Scientist: The target is a winged helix-turn-helix domain-containing protein from an unclassified Anaeromyxobacter, and the chain may be only one domain of it. The binder is a 93-residue minibinder. These are the starting sequences.
Target: MSTFARRLSLWKLLATSTEPLSLADLARRCGVSKNTAQRDLDALSAAGVGVVEERRGQRLYFSLAPGEWAPSAGHRSAARSERRR
Starting binder: MRERLKRILRKIERPVFTREDAISDLEQVISAIEAMMAELREDSDDHKMLSSVADLFRSILKGVRARDPGIPIQGVKGVLAGFVRTTLAAMAE

The predicted pose of the binder on its target:
């Protein structure tokens, strides 16, 4: 996998996730090592992407700043459509 | 392509960002993705990933046009900027 495809995949995962993801989750979902995922996160941050790091107990979690991720609009719209009124 | 993406990023970063701006910028970014894909093998990882991002942006565009309340306009600004910045960094010499 090219570095471009790998980093774009990581960015897209963060941009579409409704919750912060641990480094292990990011690595697993992107099919890379945790070290690679961390380097890719650093590269996104260096590029100006608003990567937010949050500690939850002994683990670090990652997300995008509130104005930089796509909301779960499709999920809410689909649920509304199914209800019909 | 690099200069095209830089121009798009400057537009995205303007202080006023309307619904019409979001539609225009989404269309421009989708068009840029399609242009990049046209230069790549369809079985390449880059083509597959760009195709996936284009699908995401088409879904967002559909929601913006439908005035989906779950898609805040500032979120569109951010997700477009994130894609363009990620791509420009990968194109760095």
């Amino acid at each position: 996998m090219s570095t471009f495809a790998r980093r774009l995949s990581l960015w897209k995962l963060l941009a579409t996730s409704t919750e912060p993801l641990s480094l292990a989750d990011l690595a697993r979902r992107c099919g890379v090592s945790k070290n690679t995922a961390q380097r890719d996160l650093d590269a996104l941050s260096a590029a100006g992407v608003g990567v937010v790091e949050e500690r939850r107990g002994q683990r670090l979690y990652f997300s995008l700043a509130p104005g930089e991720w796509a909301p779960s609009a499709g999920h809410r719209s689909a649920a509304r459509s199914e209800r019909r009124r | 392509m690099r200069e095209r993406l830089k121009r798009i990023l400057r537009k995205i970063e303007r202080p006023v960002f309307t619904r019409e701006d979001a539609i225009s910028d989404l269309e421009q970014v989708i068009s840029a993705i399609e242009a990049m894909m046209a230069e790549l093998r369809e079985d390449s990882d880059d083509h597959k990933m760009l195709s996936s991002v284009a699908d995401l942006f088409r879904s967002i565009l559909k929601g913006v046009r439908a005035r989906d309340p779950g898609i805040p306009i500032q979120g569109v600004k951010g997700v477009l900027a994130g894609f363009v910045r990620t791509t420009l960094a990968a194109m760095a010499e």
Where on the target does the binder sit?

Colleague: Mostly on the target's first helix, where F4, L8 and W11 offer greasy and aromatic surface, with R7 and K12 adding positive charge. The edges of the site are M1 and S2 at one end, and L44, A47, G48, V49 and the stretch from G67 to W69 on the other side. The binder covers it with two helices. From helix 3, M49 lies against A5, L8, S9 and K12, L50 against F4, V53 against L8 and W11, L56 against K12 and T16, and F57 against W11. From helix 4, V79 and F83 reach W11, T86 touches L8 and L44, and T87 and A90 touch F4. Everything said here about structure or binding is computed by a model; none of it has been measured.

Scientist: Start with D68E, in a binder loop. What does that variant do?

Colleague: It is predicted to be harmless, level with the starting design, which stays the incumbent. Neither D68 nor E68 has a steady contact with the target. The swap keeps the negative charge and adds only a little length, which probably explains the small effect. A salt bridge from the binder's E93 to the target's R7 appears in this model, without a predicted gain.

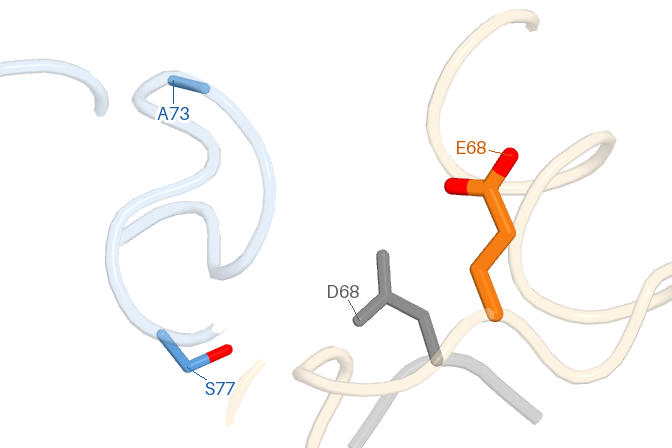
Close-up of D68E, with the old side chain in gray, the new one in orange and the target's A73 and S77 in blue. Each close-up shows one of several predicted models, with close polar atoms joined by dashes; the description keeps to bonds found in a majority of the models.

Scientist: Next, F57W + T87S, one swap on helix 3 and one on helix 4.

Colleague: A large predicted loss, so the incumbent stays. Both new side chains keep their old partners: W57 still meets the target's W11, and S87 still meets F4. The losses are next door, where V53 no longer touches W11 and L56 no longer touches K12. The larger tryptophan may disturb its neighbors, but the two swaps come together, so the blame can't be assigned.

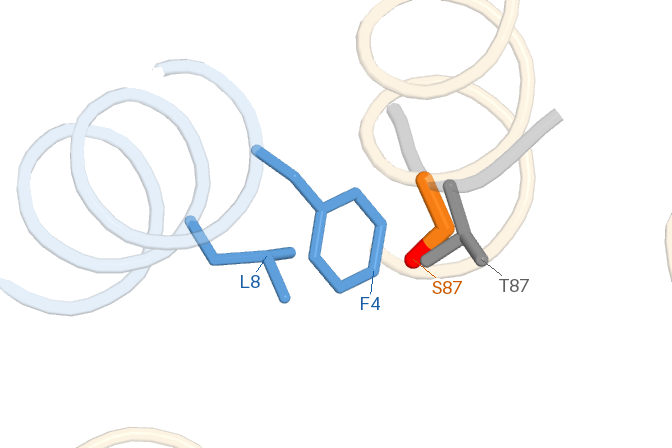
Close-up of T87S, with the target's F4 and L8.

Scientist: V64A, near the end of helix 3?

Colleague: No real change is predicted, and the incumbent is kept. Position 64 has no steady contact with the target before or after. Trimming a side chain that the target doesn't feel probably costs the interface little.

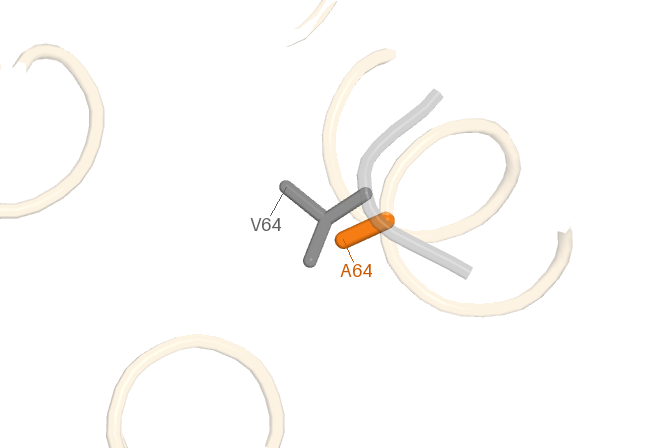
Close-up of V64A, where no target residue is close enough to be drawn.

Scientist: Now two phenylalanines on helix 3, M49F + L56F.

Colleague: This pair is strongly disfavored by the calculation, and the incumbent holds. M49 normally fits among the target's A5, L8, S9 and K12, while L56 lies on K12 and T16. With both replaced, the model no longer places the binder with any confidence, so the new contacts can't be read. Rigid aromatic rings may suit these places less well than flexible aliphatic chains, though the pair doesn't show which swap matters more.

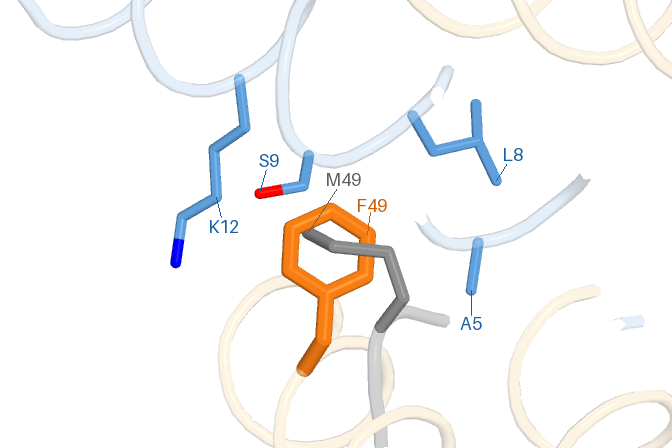
Close-up of M49F, with the target's A5, L8, S9 and K12.

Scientist: What about a smaller change at 49, M49L, joined to F57W?

Colleague: Again a large loss is predicted, and the incumbent is unchanged. The binding pose is too uncertain to say what L49 or W57 touches. What is at stake is M49's set of contacts with A5, L8, S9 and K12, and F57's with W11. Leucine is greasy like methionine but shorter, so it may fill that place less well. F57W has now appeared in two losing pairs, each with a different partner, which makes it suspect without proving it.

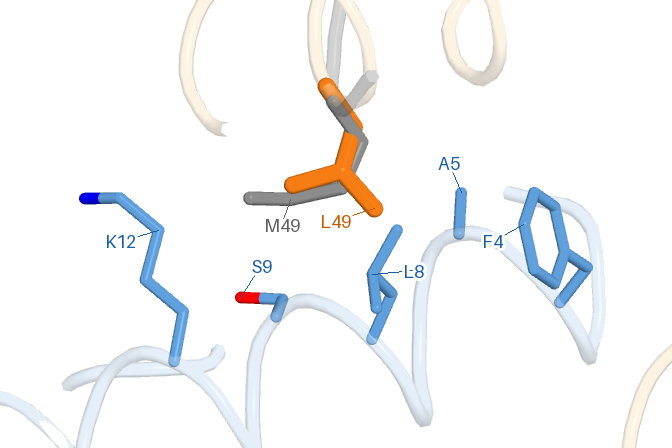
Close-up of M49L, laid onto the earlier design's pose, with the target's F4, A5, L8, S9 and K12.

Scientist: L56E then, alone on helix 3. The target's K12 is nearby, so could a negative charge help?

Colleague: It is predicted to be harmful, a plain loss rather than a large one, and the incumbent remains. E56 doesn't pair with K12. It hydrogen-bonds to the target's S72 instead, and the leucine's contacts with K12 and T16 disappear. M49 also loses K12. E93 gains a salt bridge with R7, yet the balance is still unfavorable. Giving up a greasy contact for a charged group probably costs more here than the new polar bond returns.

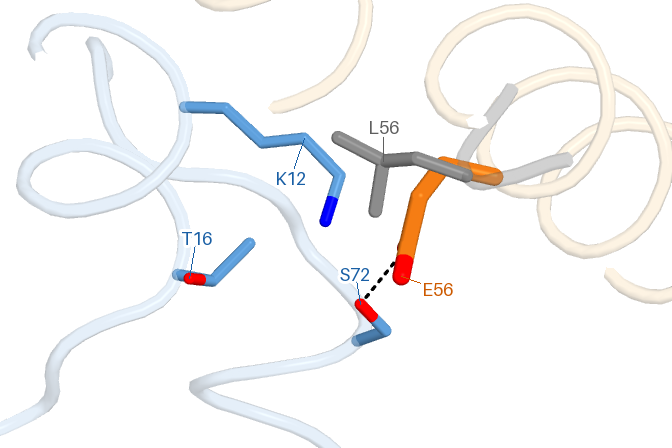
Close-up of L56E, with the target's K12, T16 and S72.

Scientist: On helix 4, R85W + A90R.

Colleague: A large predicted loss, with no change of incumbent. W85 touches A47 as well as G48, where R85 had only G48, and R90 still rests on F4 as A90 does. So the edited positions lose nothing, but on helix 3 M49 lets go of K12 and V53 of L8. Two bulky side chains may push the helices off their best fit. Which one does so is not separable.

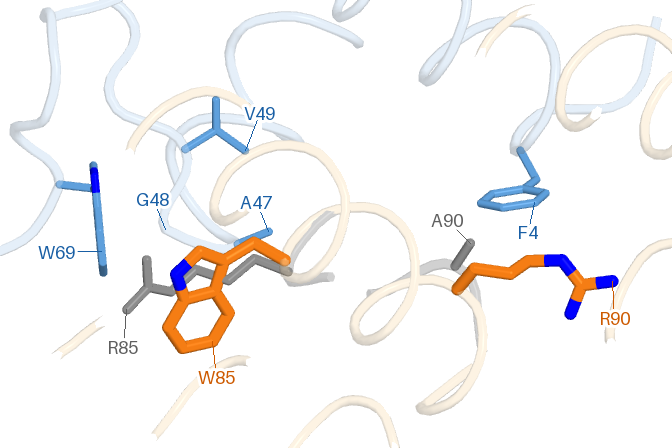
Close-up of R85W and A90R, with the target's F4, A47, G48, V49 and W69.

Scientist: V79K, also on helix 4, puts a charge where there was a greasy side chain.

Colleague: It is favored by the calculation, a plain gain, and K79 is carried forward in the new incumbent. V79 had rested on the target's W11. K79 gives that up, lies on A15 and hydrogen-bonds to A15's backbone. The whole pose shifts a little, E13 on helix 1 now meets W69, and a backbone bond between G78 and G67 is lost. A long, polar side chain probably suits this spot because it can reach a backbone group that valine cannot bond to.

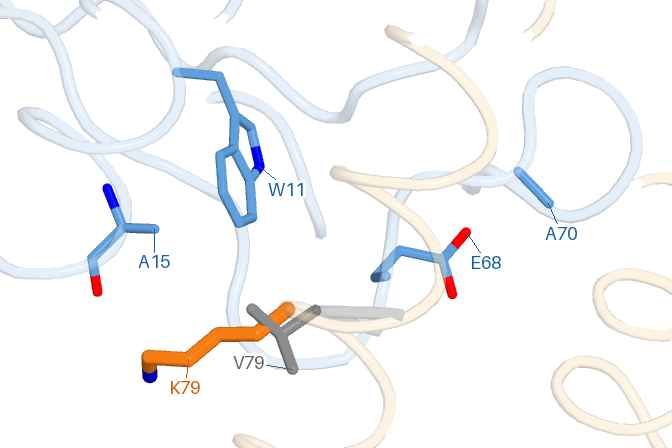
Close-up of V79K, with the target's W11, A15, E68 and A70.

Scientist: With K79 in place, take I12V on helix 1 plus R85K on helix 4.

Colleague: Predicted to be about level, so the incumbent stands. Position 12 has no steady target contact either way. In this pose R85 hydrogen-bonds to the backbone of A47 and touches A47, G48 and W69; K85 bonds to the backbone of G48 and touches only G48. E13 also loses W69. The shared positive charge and length may be why lysine serves nearly as well despite fewer contacts.

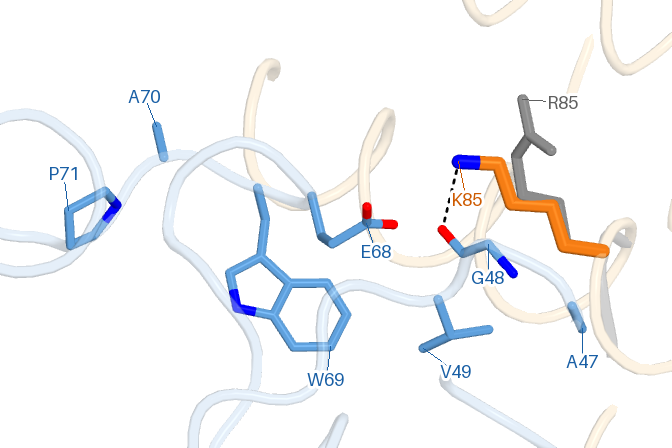
Close-up of R85K, with the target's A47, G48, V49, E68, W69, A70 and P71.

Scientist: G82V + F83L, neighbors on helix 4?

Colleague: A heavy loss is predicted, and the incumbent stays put. G82 sits just within reach of the target's W11 and V49, and F83 lies on L8 and W11. In the variant the model finds no pose it trusts. Valine adds bulk where glycine has no side chain, and leucine removes an aromatic ring facing W11. Either could hurt, and the pair can't tell them apart.

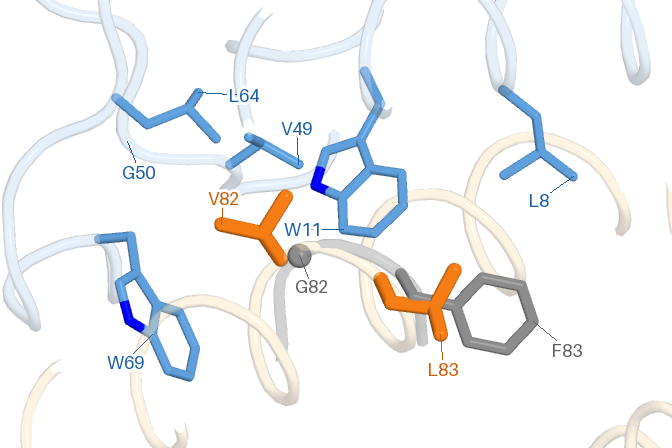
Close-up of G82V and F83L, laid onto the earlier design's pose, with the target's L8, W11, V49, G50, L64 and W69.

Scientist: I12E + D46W, on helices 1 and 3.

Colleague: Strongly disfavored in the prediction; the incumbent is retained. D46 hydrogen-bonds to the target's S2 and touches F4. W46 keeps F4 but loses the bond to S2, and E13 loses W69. Position 12 still has no steady target contact. Losing a small, charged partner for S2 is a plausible part of the cost, though I12E can't be cleared.

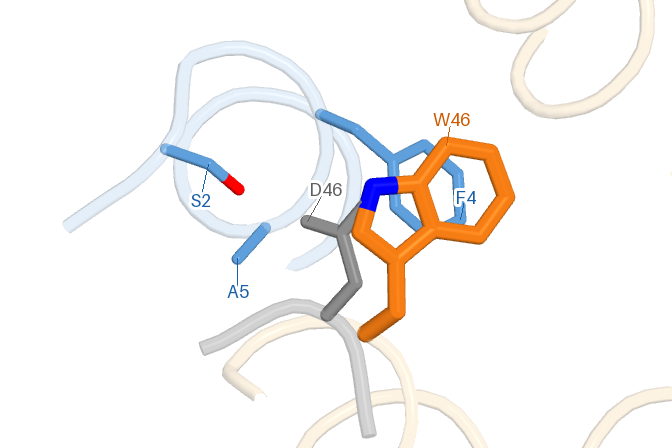
Close-up of D46W, with the target's S2, F4 and A5.

Scientist: And the residue before it, D45L, alone?

Colleague: The calculation gives a plain loss, so D45 stays in the incumbent. The contact list doesn't explain it, since both D45 and L45 rest on the target's M1. What does change is the negative charge, which may be worth something beside a target with many arginines and lysines.

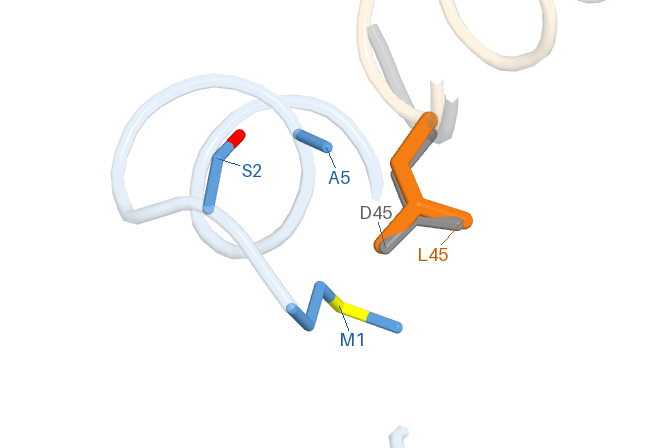
Close-up of D45L, with the target's M1, S2 and A5.

Scientist: E13P + A90T, one swap in helix 1 and one in helix 4.

Colleague: Predicted to be harmful, again a plain loss, and the incumbent carries on. P13 loses E13's contact with W69. T90 keeps F4 and adds T3, and T86 gains R7, but K79 loses its bond to the backbone of A15. Proline fits poorly inside most helices, so E13P is a reasonable suspect, not a proven one.

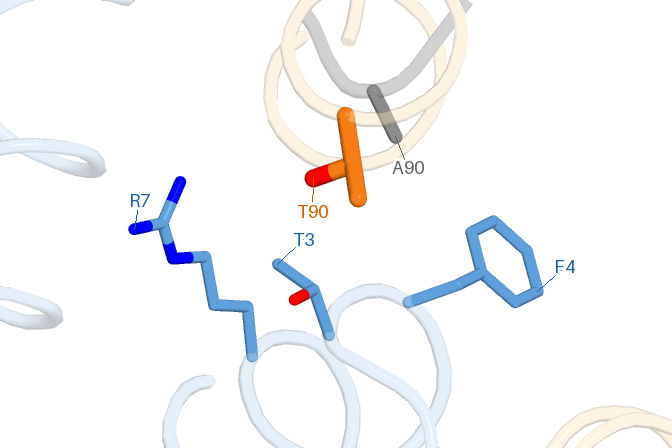
Close-up of A90T, with the target's T3, F4 and R7.

Scientist: D46W + A90Y puts two large aromatics near the target's F4.

Colleague: That is a large predicted loss, and the incumbent is untouched. No reliable pose comes out, so nothing can be said about what W46 or Y90 touches. D46's bond to S2 and A90's contact with F4 are what the swaps put at risk. Aromatic side chains can stack, but two may be too bulky here. D46W has now lost in two different pairs.

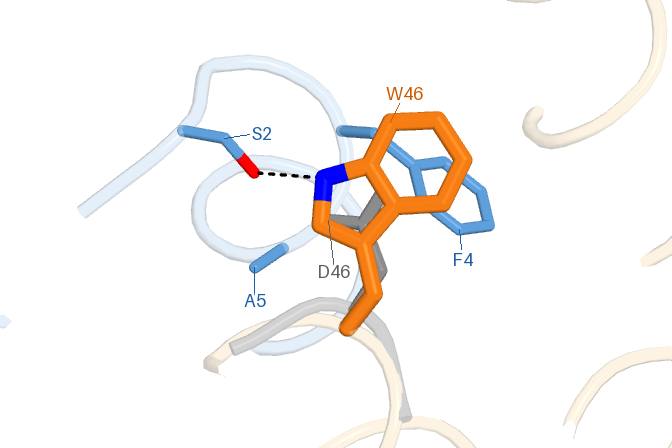
Close-up of D46W, with the target's S2, F4 and A5.

Scientist: T86I + A90H, both on helix 4.

Colleague: Predicted to be helpful, a plain gain, so I86 and H90 join K79 in the new incumbent. T86 touched L8 and L44; I86 touches those plus W11 and V49. H90 rests on F4, as A90 did. Some contacts go: E13 with W69, D46 with F4, and K79's bond to A15's backbone. A greasier side chain in a greasy pocket is the likeliest reason, but H90 may share the credit.

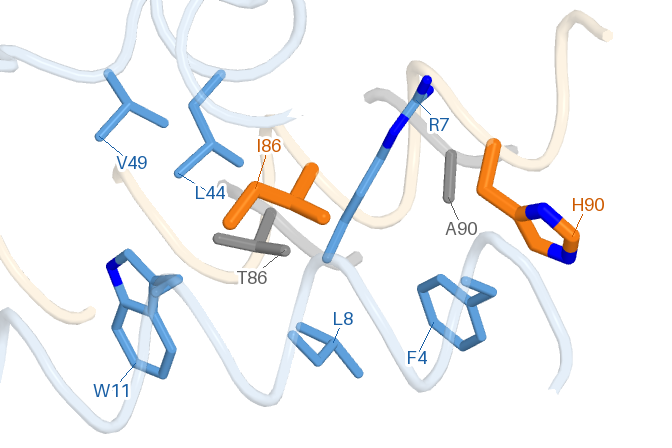
Close-up of T86I and A90H, with the target's F4, R7, L8, W11, L44 and V49.

Scientist: I71V, in a binder loop?

Colleague: No meaningful difference is predicted, and the incumbent stays. Position 71 has no steady contact with the target in either form, and the two side chains are much alike.

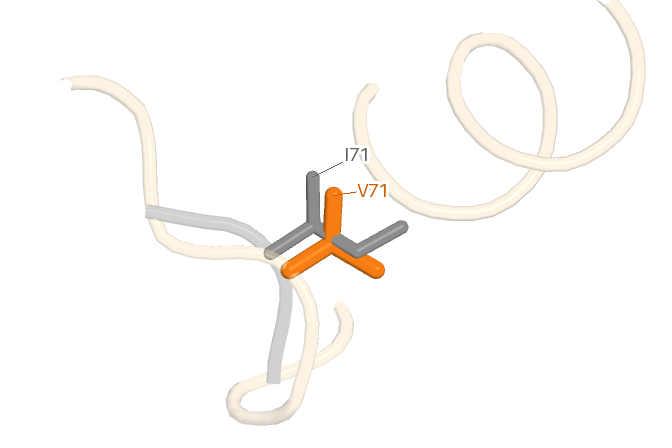
Close-up of I71V, where no target residue is close enough to be drawn.

Scientist: Return to 79 with K79H. Does histidine do the lysine's job?

Colleague: About equally well, by prediction, so K79 is kept. In the current incumbent K79 only touches A15. H79 touches A15 and W69 and hydrogen-bonds to A15's backbone, while F57 gains W11 and P72 gains W69. Those extra contacts bring no predicted gain, and the contacts don't say why. Both side chains are polar, which may be what matters most here.

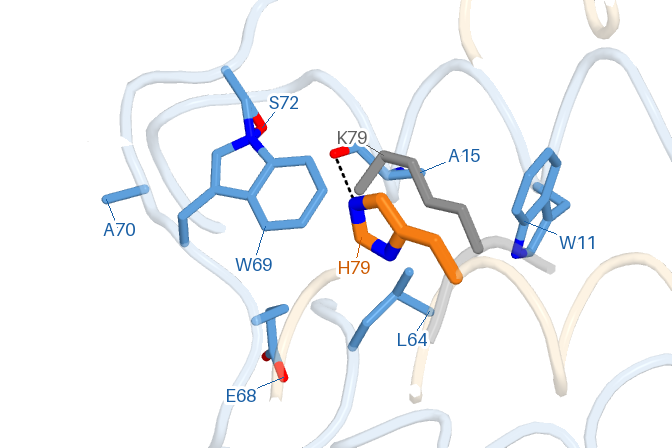
Close-up of K79H, with the target's W11, A15, L64, E68, W69, A70 and S72.

Scientist: Which design stands at the end?

Colleague: The incumbent with V79K + T86I + A90H, predicted to be far better than the start.
Final binder: MRERLKRILRKIERPVFTREDAISDLEQVISAIEAMMAELREDSDDHKMLSSVADLFRSILKGVRARDPGIPIQGVKGKLAGFVRITLAHMAE

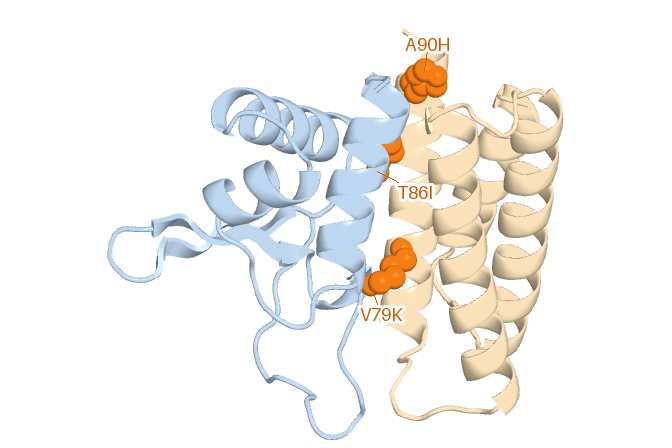
The whole final complex, with the target in pale blue, the binder in pale orange, and the side chains that differ from the start as orange spheres.

Scientist: So what does this target want from a binder?

Colleague: The predictions favor a greasy core over F4, L8 and W11 with polar groups around it. On helix 3, M49, L50, V53 and L56 supply much of that core. L56 should stay greasy, since glutamate alone is a predicted loss. M49 looks best left alone, as phenylalanine and leucine both sit in losing pairs, and so does F57, where tryptophan does.

On helix 4, F83 covers L8 and W11, and its one replacement, made together with G82V, fares badly. Isoleucine at 86 reaches L8, W11, L44 and V49 and looks like a good choice, though it arrives with H90. At 90, histidine is in a winning pair, while arginine, threonine and tyrosine are in losing ones.

Around the edge, polar side chains do well. Position 79 favors lysine over valine, with histidine about equal. Position 85 accepts arginine or lysine near A47 and G48, while tryptophan there belongs to a losing pair. Aspartate at 45 is worth keeping by M1, and aspartate at 46 probably is too, for its bond to S2.

What to avoid is charge in the greasy core and, more tentatively, extra bulk where the helices already fit closely. Mild swaps at 64, 68 and 71, away from the target, change little, so they are poor places to look for a gain.